Biochemist: The target is a capsular polysaccharide biosynthesis protein, and the binder is a 63-residue minibinder.

Target: MKKLIVDLDGTLTQANTSDYRNVLPRLDVIEQLREYHQLGFEIVISTARNMRTYEGNVGKINIHTLPIITEWLDKHQVPYDEILVGKPWCGHDGFYIDDRAVRPSEFASMNLEEIHQLFEKEKSCS

Starting binder: QNETYDLGPDYRLILEPGKKELPDGSIKYYAHLFDKKTDDWLAHLIFVVDTDGNVTLVSEIRN

The predicted pose of the binder on its target:
Amino acid sequence: MKKLIVDLDGTLTQANTSDYRNVLPRLDVIEQLREYHQLGFEIVISTARNMRTYEGNVGKINIHTLPIITEWLDKHQVPYDEILVGKPWCGHDGFYIDDRAVRPSEFASMNLEEIHQLFEKEKSCS
Amino acid sequence: QNETYDLGPDYRLILEPGKKELPDGSIKYYAHLFDKKTDDWLAHLIFVVDTDGNVTLVSEIRN
């Protein structure tokens, strides 16, 4: 089994709008995501969207945020097999650290072998 | 940054900054087509420009 855990805002959407219904997709990332889905990767969307707004209340996010997410994903024909809301929000100045993560631009422009080399390079620093 | 192109009276094209160089030297581009009157998105376009400047539409997903 192989999965891609994919962020939503700034990764599948462009980071330049708060209009969630009308935000532009990042087509270069989404094209690559479709290729990986065809190769048999399961696609899991994992998002912190509206975690600040609803103060971590996933129940309210399920009601108010998730329908907008699914509508947008379907509208733009983004492949997905699961959606996970409630991802911890990093705050204004925080960020995620993970040894198996790539930036959206790296994902869009690099092939699987090149991405693997990034992960192998990280392992050699330990 | 996206770049915006005026395509006459009816259409606006928004070109993503991301592009992909293919092994043969061609460049793949990613764009959004909009109706200028309604500001509705009309299509996602993926196209390739070869080294001679020929344009091939690879994918079109319409609203």

Where do they meet?

Structural biologist: The binder's strands cover the target's nonpolar Leu24, Pro25 and Leu27, the acidic Asp28 and Glu31, and the stretch from Lys75 to Gln77. All structures and outcomes here are computed predictions, not measurements.

Biochemist: The starting binder is our reference until something beats it. What does the mutation Y30K do?

Structural biologist: Predicted binding is much weaker. Binder Tyr30 lies against target Leu27, Asp28 and Glu31 and hydrogen-bonds to Glu31; with lysine, no reliable binding arrangement emerges. A complementary charge apparently cannot replace the ring's broad surface and hydroxyl.

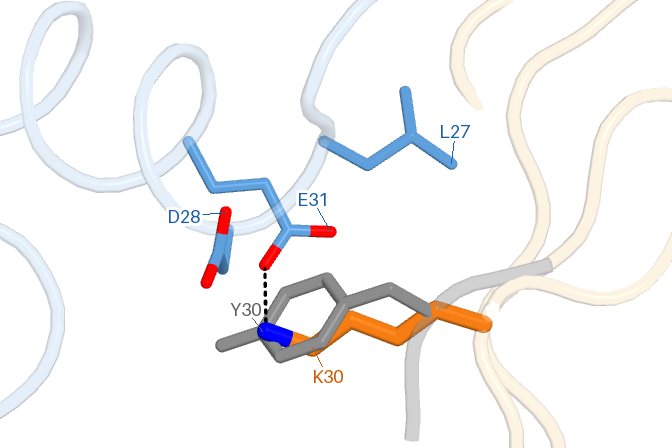
Y30K, with the old side chain gray, the new one orange, and target Leu27, Asp28 and Glu31 blue. In every panel, a dashed line is a polar contact in that particular model; some don't hold up in repeat predictions, and the text doesn't count them.

Biochemist: And I46V?

Structural biologist: Predicted affinity is about the same, so the reference stays. The smaller valine still touches target Glu31. Elsewhere, Glu31 loses its bonds to binder Lys28 and Tyr30, perhaps offset by new contacts with target Arg34, Gln77 and Ser109.

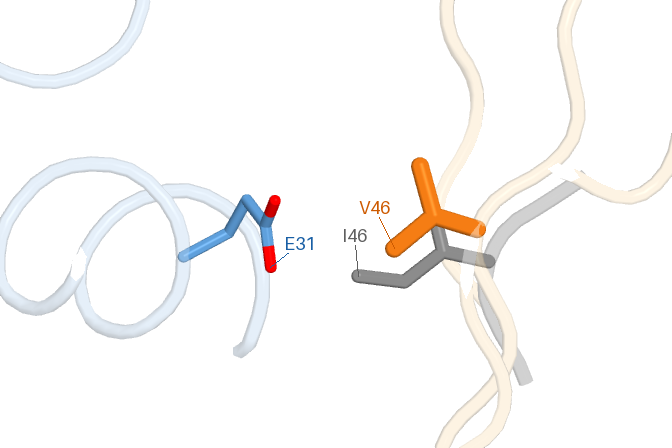
I46V beside target Glu31.

Biochemist: What about I61S?

Structural biologist: It is predicted to bind worse. Binder Ile61 rests against target Gln77, which the small, polar serine hardly reaches.

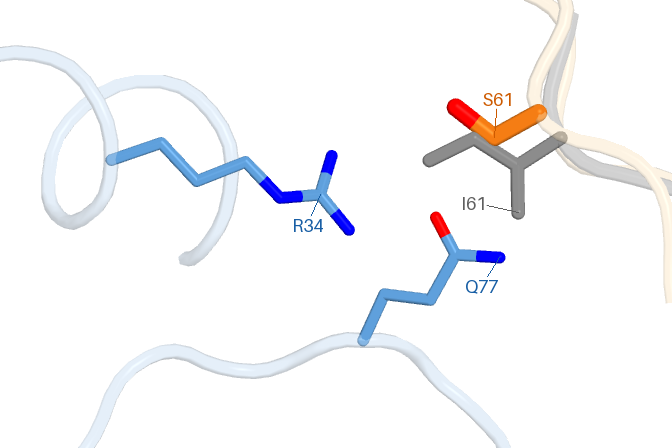
I61S with target Arg34 and Gln77.

Biochemist: And I61V, at the same position?

Structural biologist: The predicted effect is roughly neutral, and isoleucine stays. Valine preserves the contact with target Gln77, suggesting that a branched nonpolar side chain is enough.

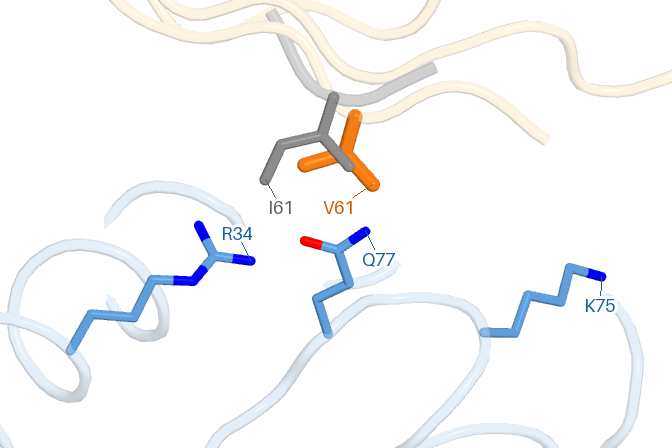
I61V with target Arg34, Lys75 and Gln77.

Biochemist: How does H44I fare?

Structural biologist: Predicted affinity is far lower. Binder His44 touches target Pro25, Leu27 and His76, hydrogen-bonding to the last. Isoleucine keeps only Leu27, and binder Ile61 loses target Gln77. This position may need a polar group.

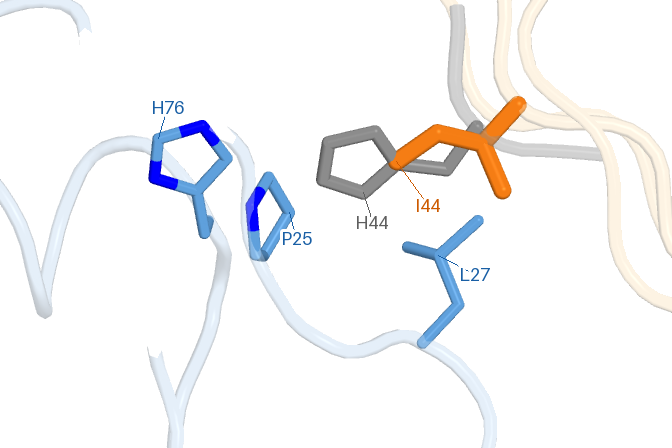
H44I with target Pro25, Leu27 and His76.

Biochemist: What happens when a trial pairs E16I with Y30K?

Structural biologist: The predicted effect is strongly negative, and the binder cannot be placed with confidence. Isoleucine cannot make binder Glu16's hydrogen bonds to target Gln14 and the backbone of Leu27 and Asp28. But Y30K alone is already disruptive, so the cost of E16I is unknown.

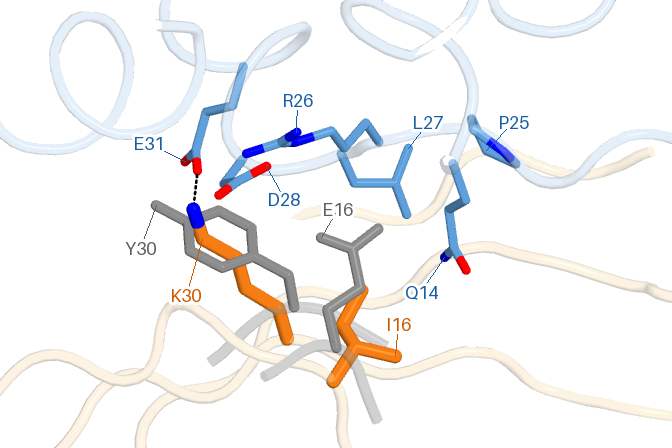
E16I and Y30K with target Gln14, Leu27, Asp28 and Glu31.

Biochemist: What does I46L do?

Structural biologist: Predicted binding is weaker. Both side chains lean on target Glu31, so the contacts do not explain the difference.

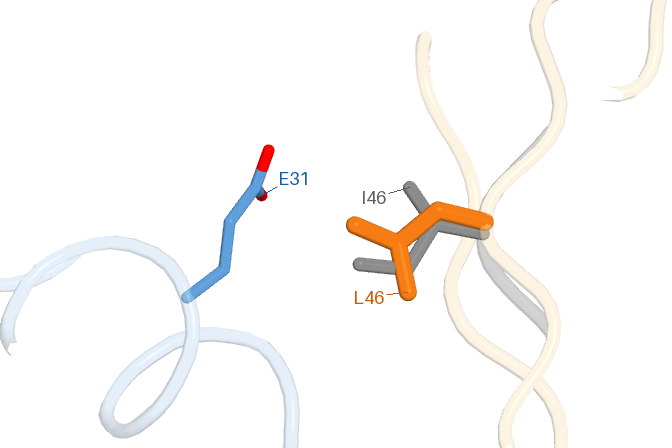
I46L beside target Glu31.

Biochemist: And K20A with A31T?

Structural biologist: The pair is predicted to bind worse. Binder Lys20 grazes target Gln32 and Ala108, while alanine makes no lasting contact. Binder position 31 only brushes target Leu27 either way. Such faint contacts give no clear cause.

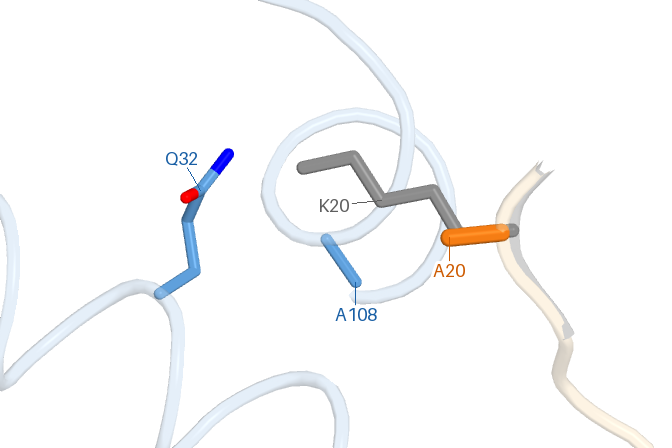
K20A with target Gln32 and Ala108.

Biochemist: What about H44Q with S59Y?

Structural biologist: Predicted affinity is higher, and both mutations enter the reference. Binder Gln44 keeps target Leu27, exchanging Pro25 and His76 for a hydrogen bond to Arg34. Where binder Ser59 has no stable contact, the longer tyrosine lies against target Arg34 and hydrogen-bonds to Gln77. Binder Lys20 also gains a hydrogen bond to the target's Ala108 backbone, and binder Ile61 meets target His76. Tyrosine's reach plausibly helps, but neither mutation is tested alone.

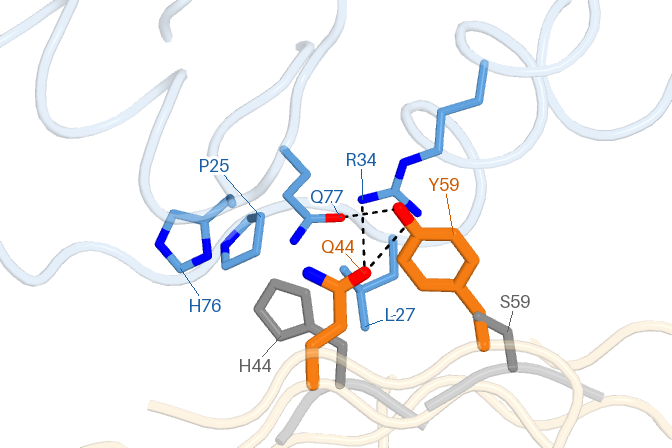
H44Q and S59Y with target Leu27, Arg34, His76 and Gln77.

Biochemist: Against that reference, how does K20M compare?

Structural biologist: Its predicted effect is negative. Methionine lacks lysine's amino group and merely skims target Ala108 and Ser109, so the lost backbone hydrogen bond is the likely cost.

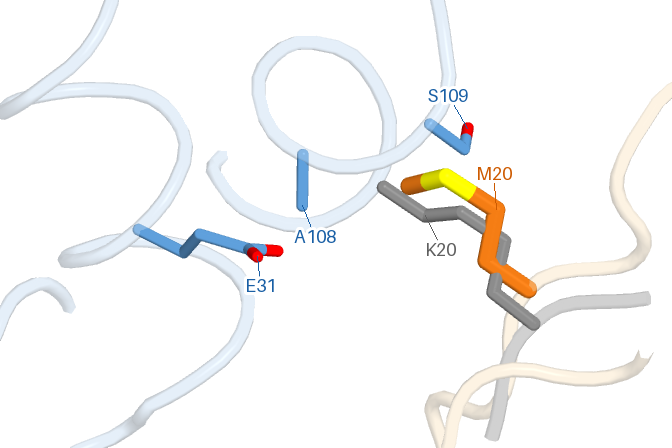
K20M with target Glu31, Ala108 and Ser109.

Biochemist: And Y30S together with Q44I?

Structural biologist: That design is predicted to bind far worse, with no dependable placement. Serine removes the ring covering target Leu27, Asp28 and Glu31, and isoleucine removes the amide bonded to target Arg34. Earlier trials suggest both losses could matter.

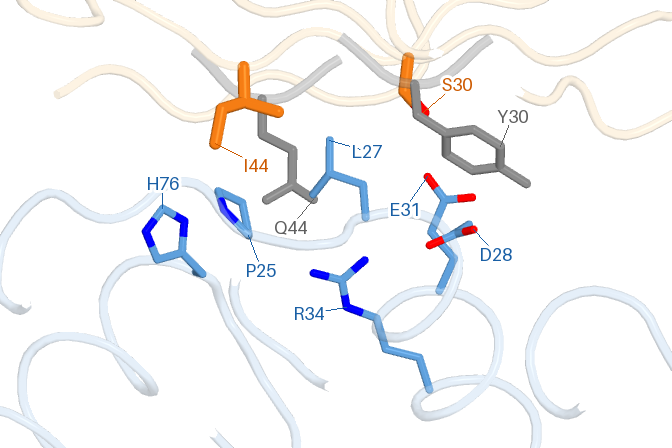
Y30S and Q44I with target Leu27, Asp28, Glu31 and Arg34.

Biochemist: What does G18S do in the binder's loop?

Structural biologist: Predicted binding is stronger, so Ser18 joins the reference. Glycine scarcely meets target Asp28, whereas serine sits against it and forms a hydrogen bond. A small hydroxyl donor seems well suited to this acidic residue.

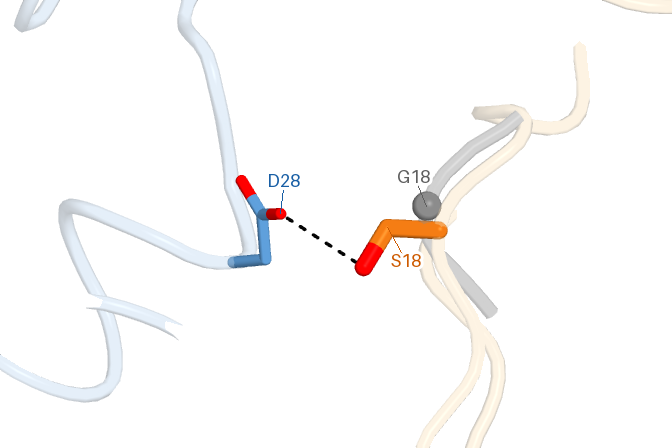
G18S beside target Asp28.

Biochemist: How about K28R with I46V?

Structural biologist: Predicted affinity is much lower. Arginine retains binder Lys28's salt bridge to target Glu31, but valine now hardly touches that residue. Binder Tyr59 shifts from target Arg34 and Gln77 to Glu31, and target His76 loses binder Ile61 while its backbone gains a bond to binder Gln44. Since I46V alone is neutral in the starting binder, arginine or the combination may be responsible, though the background differs.

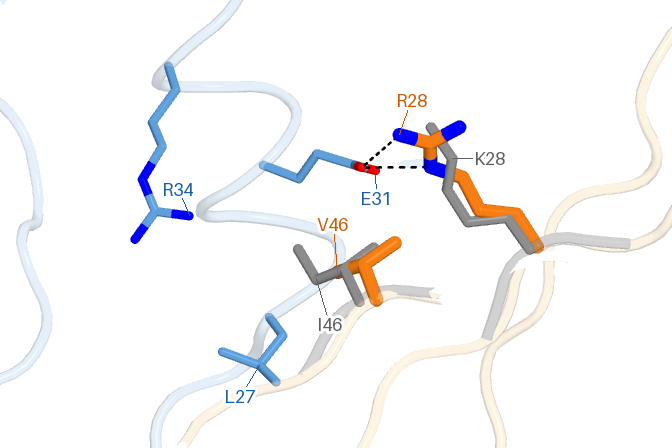
K28R and I46V with target Leu27, Glu31 and Arg34.

Biochemist: And I14V?

Structural biologist: Predicted binding is essentially unchanged, and the reference stands. Valine loses binder Ile14's contact with target Leu24, which therefore appears dispensable.

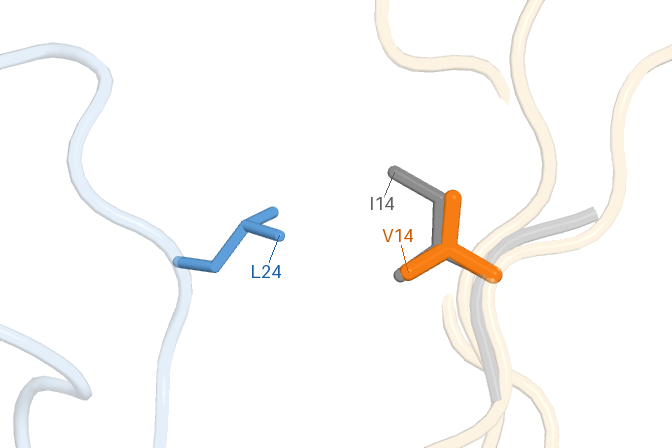
I14V near target Leu24.

Biochemist: What comes of S18N with Q44W?

Structural biologist: Their predicted effect is large and negative. Binder Asn18 still hydrogen-bonds to target Asp28 but loses serine's close packing. Tryptophan touches target Leu27 and Arg34 without glutamine's hydrogen bond, and binder Lys28, Tyr59 and Ile61 lose contacts too. Its bulk may unsettle the interface, although the mutations cannot be separated.

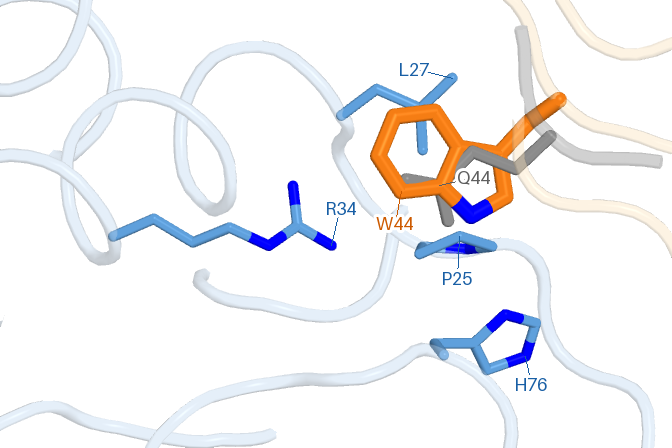
Q44W with target Pro25, Leu27, Arg34 and His76.

Biochemist: And K28I with F34Y?

Structural biologist: Together they give far weaker predicted binding. Isoleucine loses binder Lys28's salt bridge to target Glu31, and binder Tyr30 loses its hydrogen bond there, although others form elsewhere. Binder Tyr34 covers target Leu24 as phenylalanine does, making K28I the likelier, but unproven, cause.

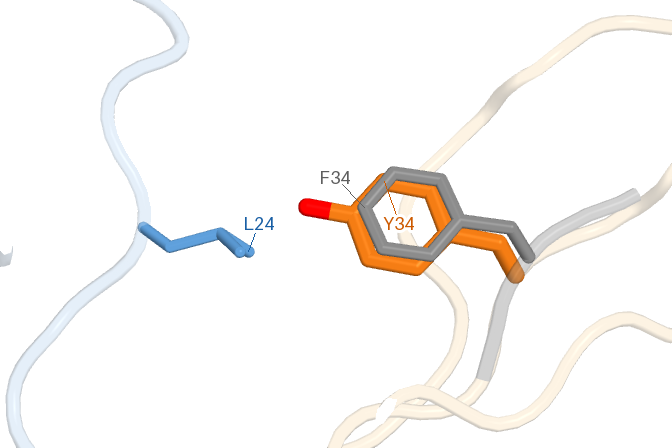
F34Y beside target Leu24.

Biochemist: What about H32F?

Structural biologist: It is predicted to bind better and becomes the reference. Both rings contact target Leu24, Pro25 and Leu27, but the more hydrophobic phenylalanine probably suits this nonpolar patch better. Binder Gln44 switches its hydrogen bond from target Arg34 to His76, while binder Tyr59 gains one to Arg34 and binder Glu16 one to the target's Asp28 backbone.

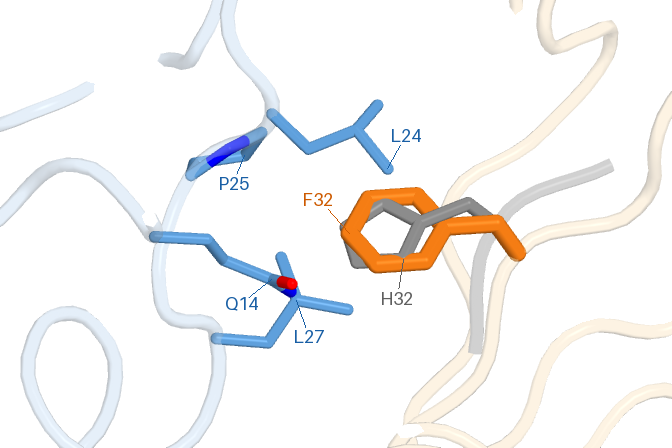
H32F with target Gln14, Leu24, Pro25 and Leu27.

Biochemist: And I46A?

Structural biologist: Predicted affinity is lower, so isoleucine stays. Alanine has little of its contact with target Glu31. Binder Tyr59 leaves target Arg34 for Glu31, and binder Lys20 loses its bond to target Ala108. Isoleucine's bulk may help hold the tyrosine in place.

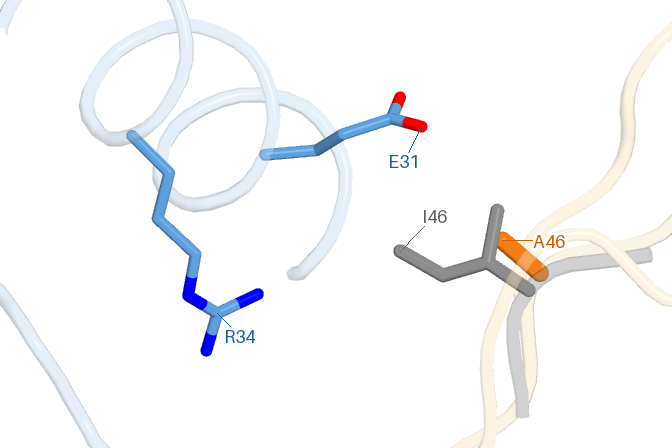
I46A with target Glu31 and Arg34.

Biochemist: Which design is best overall?

Structural biologist: The one carrying G18S, H32F, H44Q and S59Y. Its predicted binding is far stronger than the starting binder's, and its interface is modelled with confidence.

Final binder: QNETYDLGPDYRLILEPSKKELPDGSIKYYAFLFDKKTDDWLAQLIFVVDTDGNVTLVYEIRN

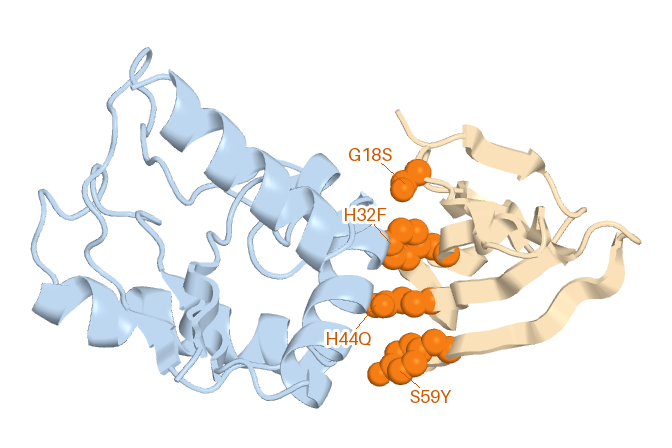
The final complex, with the target pale blue, the binder pale orange and the mutated side chains as orange spheres.

Biochemist: So what does this target want from a binder?

Structural biologist: The predictions favor an aromatic center, with binder Phe32 on target Leu24, Pro25 and Leu27, and binder Tyr30 across target Leu27, Asp28 and Glu31. Around it they favor polar partners: binder Ser18 for target Asp28, binder Lys28 for target Glu31, and binder Lys20 for both Glu31 and the target's Ala108 backbone. Binder Gln44 and Tyr59 together engage target Arg34, His76 and Gln77.

On the binder, isoleucine suits positions 46 and 61, with valine tolerated at either in the starting design. The predictions argue against leucine or alanine at 46, serine at 61, methionine at 20, isoleucine at 44, and losing the ring at 30. Tryptophan at 44 and replacements for Lys28 also look unfavorable, though that evidence comes only from paired mutations.